Engineer: The target is an SRPBCC domain-containing protein from Miniimonas arenae, possibly just one domain of it, and the binder is a 66-residue minibinder.

Target sequence: MAHEGSDGTGDVPGGAPGSDATGSDVAEMIVAVAAPLASVRAAWTSEGMASWWWPMFGDTTYDFAPAVGRSWRIATAEGGFGARGEFLDVDEDLIVLTWWWETDEDQTEADTVTVSFALGVGETQVHVAHRARPAALADLREGWLDCLERLAAQY

Starting design: QRRFGLSPEEEKKLDSMIRAYRWALFGGGRPDGDEAARKEKYIQRILKIVKDSPKYEEIERWLRSR

Here is the predicted structure of the unmutated complex.
């Protein structure tokens, strides 16, 4: 679907143009949260994430305190997985981070995630853009939407 | 469903585990597998977590019915 981005349809078959114009390597998710921007942004901290990230595992730990150059890590020994990375940019309406999965398999290149917060009428729009290999995007989108739906349900 | 002996709350928690496992196990860009193989993988991981549950058999039936 040309107007909805390249990850939603098979609009043009055959070969894609150059690397800038290849198929999508970004999973994008938008959620509206009925709360002020500062409140929604504050949920992206160790304390805030415990209720909406991976609460279904009994032992998830959260080390997530956005500051440029700081490392972050969220992991569950019970679940047998986690993620970690570094914050590349942090502002009141923006978090940019790198993302390494902590699983049974090696990852040779970090993903990059951009989280943006925009004011709307009676709400804050949270936009997540997760850049990764195209084969991962569908599962990344499902995982983010699960978490973001829980975030939105808090308000 | 009551057919499996699980409350709606229990079913919601299991569904969230499925979604988290799909993200973590496959969101790293792993090679394609057929849907049945992917389903079996996360079922086995969840069953390991609940191995001592008095509702183990009900949970397995629910997971496999999805």
């Amino acid at each position: 679907m040309a107007h909805e981005g390249s990850d939603g349809t098979g609009d043009v078959p055959g070969g894609a143009p150059g690397s800038d114009a290849t198929g999508s390597d970004v999973a994008e998710m938008i959620v509206a949260v009925a709360a002020p921007l500062a409140s929604v942004r504050a949920a992206w901290t160790s304390e805030g994430m415990a209720s909406w990230w991976w609460p279904m595992f009994g032992d998830t730990t959260y080390d997530f305190a956005p500051a440029v150059g700081r490392s972050w890590r969220i992991a569950t020994a019970e679940g047998g997985f986690g993620a970690r990375g570094e914050f590349l940019d942090v502002d009141e309406d923006l978090i940019v981070l790198t993302w390494w999965w902590e699983t049974d398999e090696d990852q040779t290149e970090a993903d990059t995630v951009t989280v943006s917060f925009a004011l709307g009428v009676g709400e804050t729009q949270v936009h997540v853009a997760h850049r990764a290999r195209p084969a991962a995007l569908a599962d990344l989108r499902e995982g983010w939407l699960d978490c973001l739906e829980r975030l939105a349900a808090q308000y | 469903q009551r057919r499996f002996g699980l409350s709606p709350e229990e079913e919601k928690k299991l569904d969230s585990m499925i979604r988290a496992y799909r993200w973590a196990l496959f969101g790293g860009g792993r090679p394609d597998g057929d849907e049945a193989a992917r389903k079996e993988k996360y079922i086995q991981r969840i069953l390991k977590i609940v191995k001592d549950s008095p509702k183990y058999e009900e949970i397995e039936r629910w997971l496999r019915s999805r």

How does it sit?

Analyst: Every structure and outcome here is computed, with no affinity measurement behind it. The binder's first helix supplies most of the interface. Its Trp23 sits in a hydrophobic pocket formed by the target's Trp53, Trp54, Trp99, Trp101, Leu140, Gly143, Trp144 and Cys147. Binder residues Met17, Ala20, Tyr21 and Ala24 cover a neighboring patch made of Met56, Phe57, Phe81 and Trp101, while Arg19 and Arg22 pair with acidic residues on a target helix. The following loop and the second helix add contacts at the edge.

Engineer: What does Ser16Asp do, in the first helix?

Analyst: This design ranks higher and becomes the parent, the one that new substitutions are made on and compared with. Aspartate rests against the target's Met56 just as serine does, and the binder's Arg22 loses its salt bridge to Asp139. These contacts don't explain the gain.

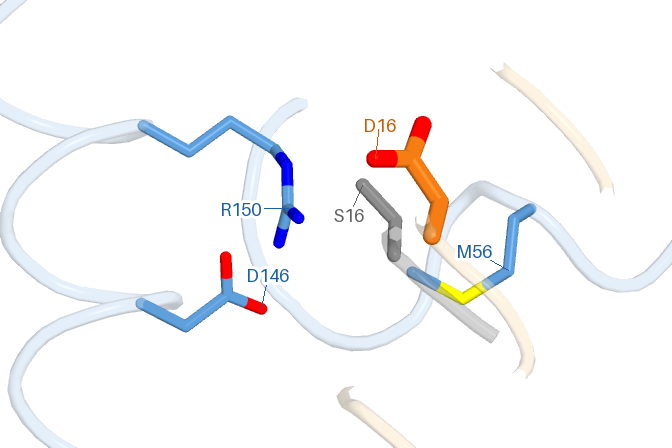
Ser16Asp near the target's Met56, Asp146 and Arg150, with the old side chain gray, the new one orange and target residues blue. These views use one predicted model apiece and draw its polar contacts as dashes; some don't hold up in repeat predictions, and the text doesn't count them.

Engineer: And Arg19Phe in the first helix, together with Ile49Leu in the second?

Analyst: The pair ranks far lower. In the parent, Arg19 forms a salt bridge with the target's Asp146, and Ile49 lies against its Phe57 and Glu78. The variant has no reliable pose, so its contacts can't be read. Losing the charge or reshaping the hydrophobic contact could each matter.

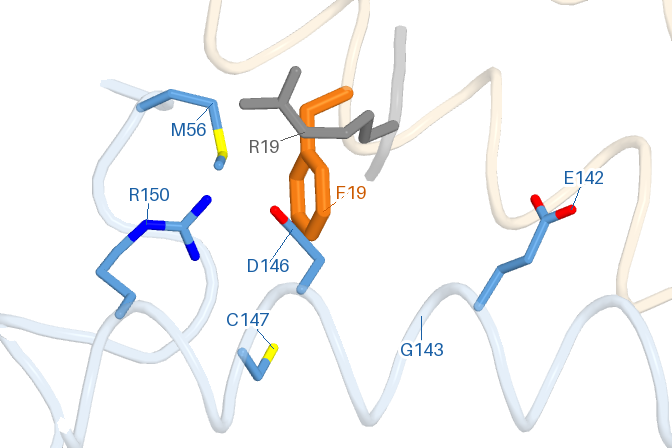
Arg19Phe, laid onto the parent's pose, near the target's Glu142, Asp146 and Arg150.

Engineer: What about Trp23Phe, with Gly28Ser in the loop?

Analyst: That ranks higher, and both substitutions carry forward. Phe23 keeps the pocket contacts of tryptophan apart from Trp53. Gly28 only grazes the target, whereas Ser28 packs against Trp101 and Thr103 and hydrogen-bonds to the latter. The binder's Arg22 also regains its bridge to Asp139. A smaller ring may fit more comfortably, or the serine may secure the loop, but their effects can't be separated.

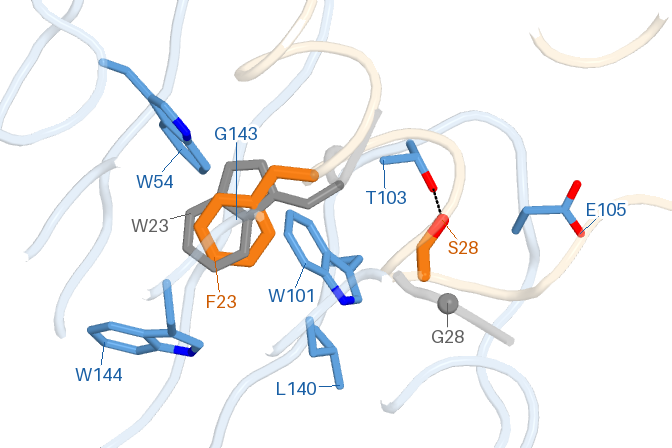
Trp23Phe and Gly28Ser among the target's Trp54, Trp101, Thr103, Leu140 and Trp144.

Engineer: How does Lys13Arg fare, earlier in the first helix?

Analyst: It ranks about level, so lysine stays. Lysine just brushes the target's Met56, while arginine hydrogen-bonds to that residue's backbone and makes a salt bridge with Glu78. Such polar contacts may gain little over contact with water.

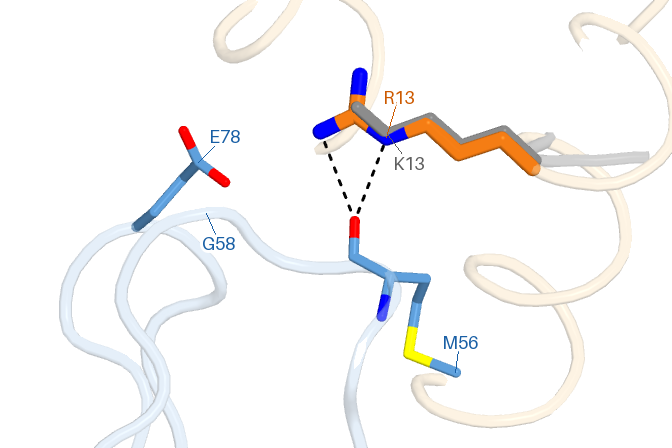
Lys13Arg beside the target's Met56, Gly58 and Glu78.

Engineer: Suppose the pocket position takes Phe23Thr.

Analyst: Then the design ranks far lower. Threonine still touches the target's Trp101, Leu140 and Gly143, and hydrogen-bonds to the backbone of Asp139 and Gly143, but it no longer reaches Trp54, Trp99, Trp144 or Cys147. The binder's Phe26 also parts from Asp139, and its Ser28 from Thr103. A small polar side chain probably leaves too much of the pocket empty.

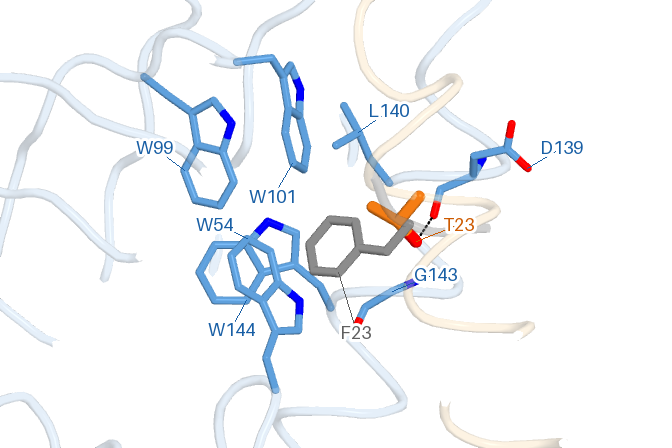
Phe23Thr with the target's Trp54, Trp99, Trp101, Asp139, Gly143 and Trp144.

Engineer: Next door, what happens with Arg22Lys?

Analyst: The ranking holds steady, and the parent is kept. Arginine bridges to the target's Asp139 and Glu142, while lysine makes only a glancing contact with Asp139. Those salt bridges appear dispensable.

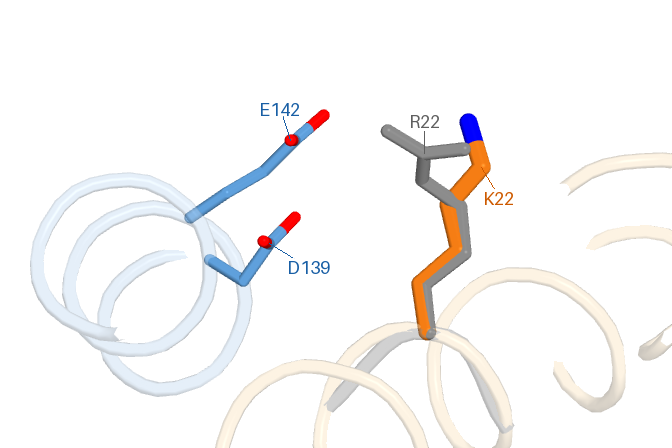
Arg22Lys facing the target's Asp139 and Glu142.

Engineer: And Phe23Lys?

Analyst: It ranks far lower. The phenyl ring's packing among the target's tryptophans is given up, and no dependable pose emerges. Lysine has length, but burying its charge in a hydrophobic pocket would likely be costly.

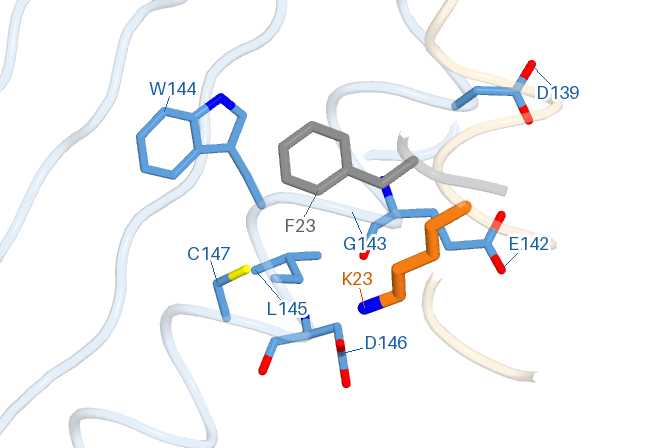
Phe23Lys, laid onto the parent's pose, near the target's Asp139, Gly143, Trp144 and Cys147.

Engineer: Where does Ala24Leu land, one residue further along the helix?

Analyst: Lower than the parent. Alanine nestles against the target's Phe81 and Trp101. Leucine keeps Phe81, trades Trp101 for Trp54, and makes a backbone hydrogen bond to Thr103, while the binder's Ser28 loses its hold on Thr103. The added bulk seems to shift the fit around the loop.

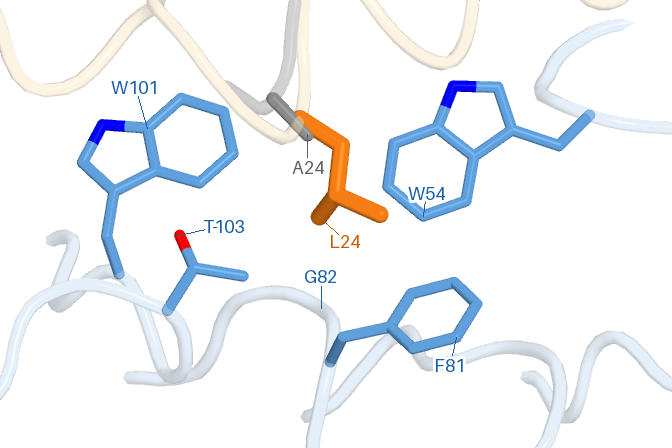
Ala24Leu near the target's Trp54, Phe81, Trp101 and Thr103.

Engineer: What comes of Arg22Thr?

Analyst: It ranks much the same and isn't adopted. Threonine scarcely touches the target's Asp139, so the arginine's salt bridges go, this time along with the positive charge. The binder's Ser28 also comes away from Trp101 and Thr103. Neither set of contacts looks essential.

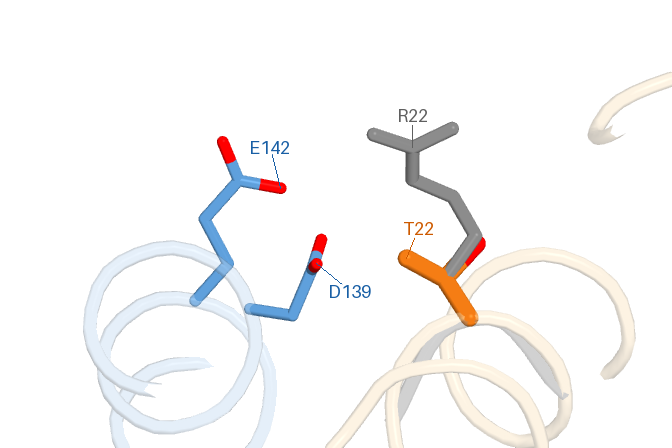
Arg22Thr opposite the target's Asp139 and Glu142.

Engineer: How about Ala20Tyr, also in the first helix?

Analyst: This design ranks far lower. Alanine sits against the target's Met56 and Phe57, and tyrosine extends that to Trp54 and Phe81. However, the binder's Phe23 loses Trp144 and Cys147, and its Ala24 loses Trp101. The large ring probably props the helix away from the pocket, gaining local contacts at the expense of more valuable ones.

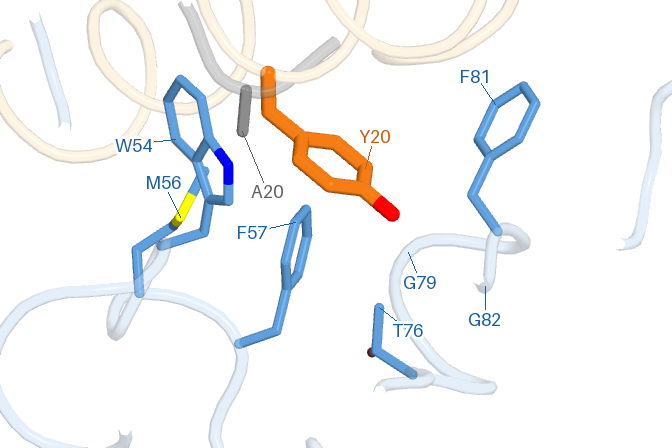
Ala20Tyr among the target's Trp54, Met56, Phe57 and Phe81.

Engineer: What if Phe23Tyr and Phe26Tyr go in together?

Analyst: Together they rank lower. Tyr23 stays in the pocket, exchanging the target's Trp99 for Trp53 and hydrogen-bonding to Trp144. Tyr26, at the end of the helix, lies on Asp139 as phenylalanine does, and the binder's Arg22 loses its salt bridges. A buried hydroxyl may not repay the cost of leaving water, though either substitution could be responsible.

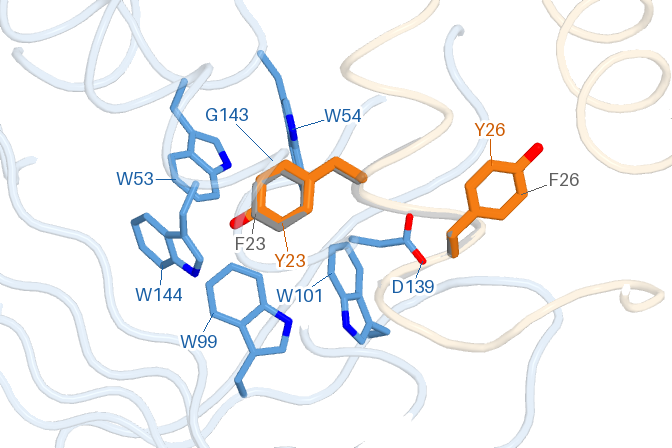
Phe23Tyr and Phe26Tyr with the target's Trp53, Trp99, Asp139 and Trp144.

Engineer: How does Arg19Tyr compare?

Analyst: It ranks on a par with the parent, which stays. Arginine packs against the target's Asp146, and tyrosine covers both Asp146 and Glu142. Since an uncharged ring is tolerated here, Ile49Leu becomes the likelier culprit in the earlier pair with Arg19Phe, although no design isolates it.

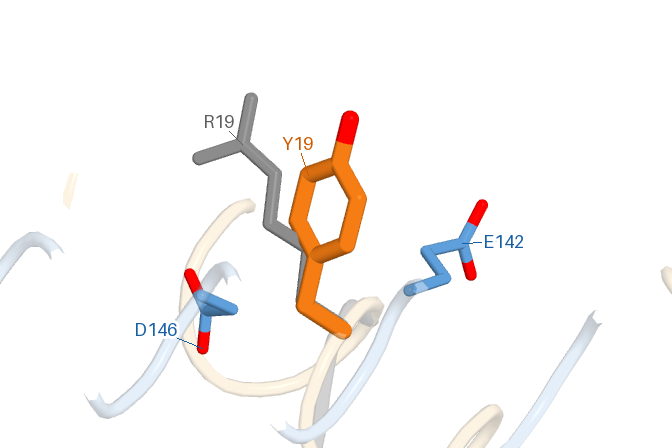
Arg19Tyr beside the target's Glu142 and Asp146.

Engineer: And Arg19Pro at the same position?

Analyst: There is no real change in rank, so arginine remains. Proline keeps the contact with the target's Asp146, while the binder's Ser28 slips off Trp101 and Thr103. Proline usually strains a helix, and the contacts don't show why it is tolerated.

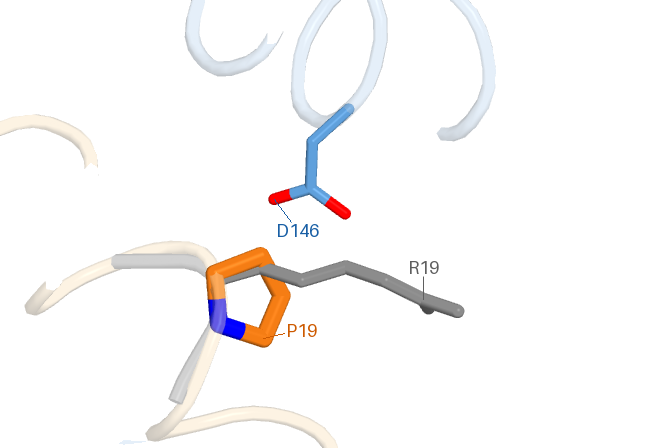
Arg19Pro next to the target's Asp146.

Engineer: Over in the second helix, what does Arg45Gln do?

Analyst: It ranks higher and becomes the new parent. Arg45 forms a salt bridge with the target's Asp104, whereas glutamine only skims Gly79. The binder's loop residue Arg30 takes over the bridge to Asp104, while Ser28 loses Thr103 and Ala24 loses Trp101. One reading is that the two arginines compete for the same acid, and the loop is better placed to use it.

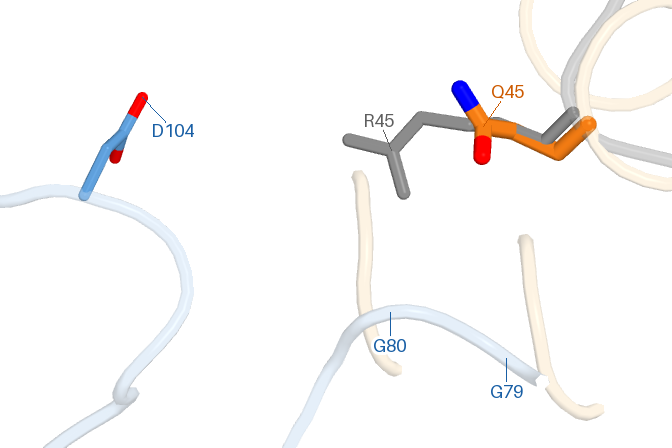
Arg45Gln near the target's Gly79, Gly80 and Asp104.

Engineer: What about Asp16Leu combined with Arg22Leu?

Analyst: The combination ranks far lower. In this parent, Asp16 packs on the target's Met56 and forms a salt bridge with Arg150, and leucine keeps only the packing. Leu22 gives up the bridge to Glu142 and finds no stable partner, and the binder's Phe23 loses Trp99. Because position 22 tolerates lysine and threonine, suspicion falls on the loss of Asp16. Its pairing with Arg150 could also account for the gain from Ser16Asp, but both points are inferences.

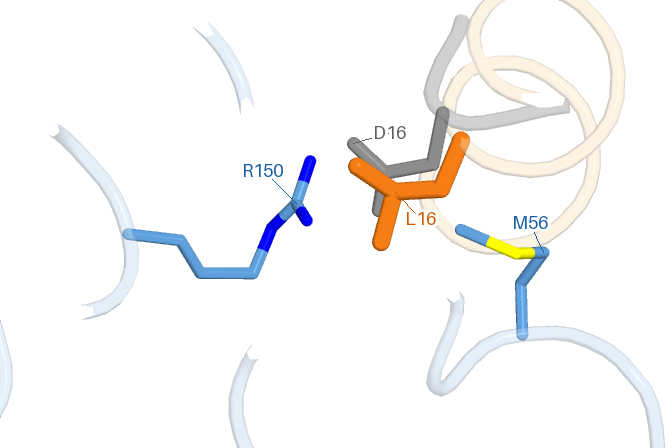
Asp16Leu with the target's Met56 and Arg150.

Engineer: Does Lys13Arg behave the same way on this parent?

Analyst: This time it ranks lower. Lysine here packs against the target's Met56, and arginine again makes the backbone hydrogen bond to Met56 and the salt bridge to Glu78. Meanwhile the binder's Arg30 loses its bridge to Asp104 and touches Glu105. That bridge arrives with Arg45Gln, which may be why the same substitution is neutral on one parent and costly on another.

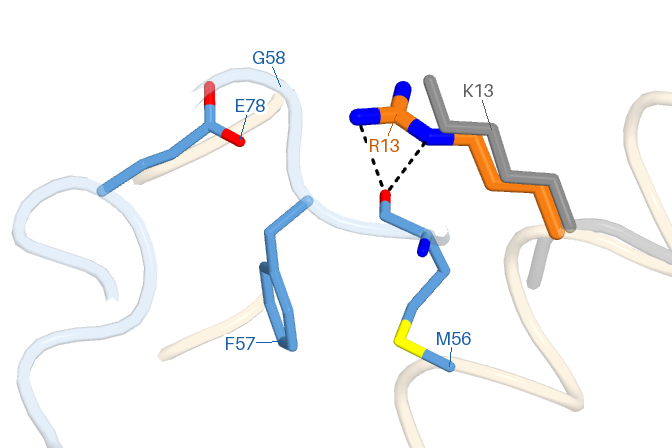
Lys13Arg near the target's Met56, Phe57 and Glu78.

Engineer: And Gly27Ser, at the start of the loop?

Analyst: The design ranks lower. Glycine hydrogen-bonds through its backbone to the target's Trp101. Serine instead packs on Trp101 and Leu140 and bonds to the Leu140 backbone. The binder's Ser28 recovers Thr103 and its Ala24 recovers Trp101, but Phe23 loses Trp99 and Arg30 loses its bridge to Asp104. The turn may depend on glycine's small size and flexibility.

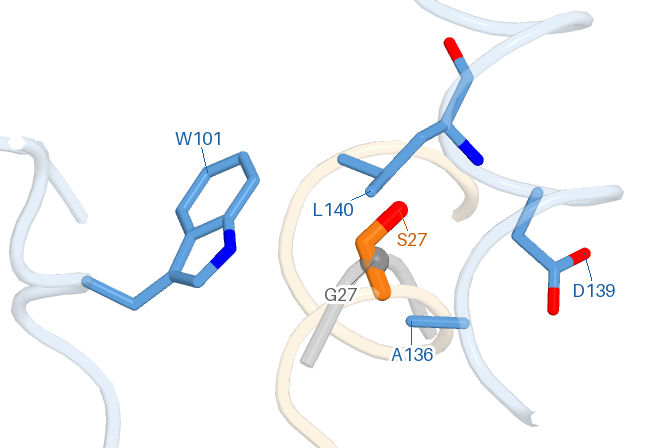
Gly27Ser among the target's Trp101, Ala136, Asp139 and Leu140.

Engineer: Which design comes out best overall?

Analyst: The one carrying Ser16Asp, Trp23Phe, Gly28Ser and Arg45Gln. It ranks far higher than the start, and its interface is predicted with confidence.

Final design: QRRFGLSPEEEKKLDDMIRAYRFALFGSGRPDGDEAARKEKYIQQILKIVKDSPKYEEIERWLRSR

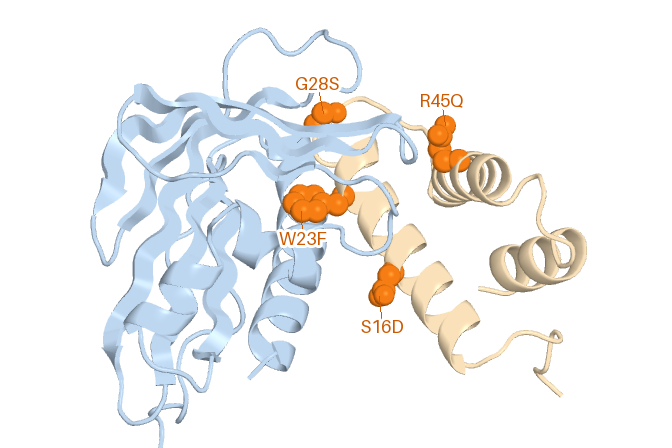
The whole final complex, with the target pale blue, the binder pale orange and the side chains that differ from the start as orange spheres.

Engineer: So what does this target want from a binder?

Analyst: The predictions favor a nonpolar aromatic ring at binder position 23, filling the tryptophan-lined pocket, with phenylalanine in the best design. They also favor alanine at 20 and 24 and glycine at 27, which probably let the helix and loop sit close. The binder's Met17, Tyr21 and Ile49 cover the target's Phe57, though none is varied alone.

Around that core, the favored arrangement has the binder's Asp16 paired with the target's Arg150, and a neutral glutamine at 45, with the binder's Arg30 reaching the target's Asp104 and Asp106. Binder positions 19 and 22 each accept quite different side chains when changed singly, and arginine at 13 offers no advantage over lysine.

The predictions weigh against small polar or charged residues in the pocket, added bulk at 20, 24 or 27, and extra peripheral contacts that come at the cost of the pocket's packing.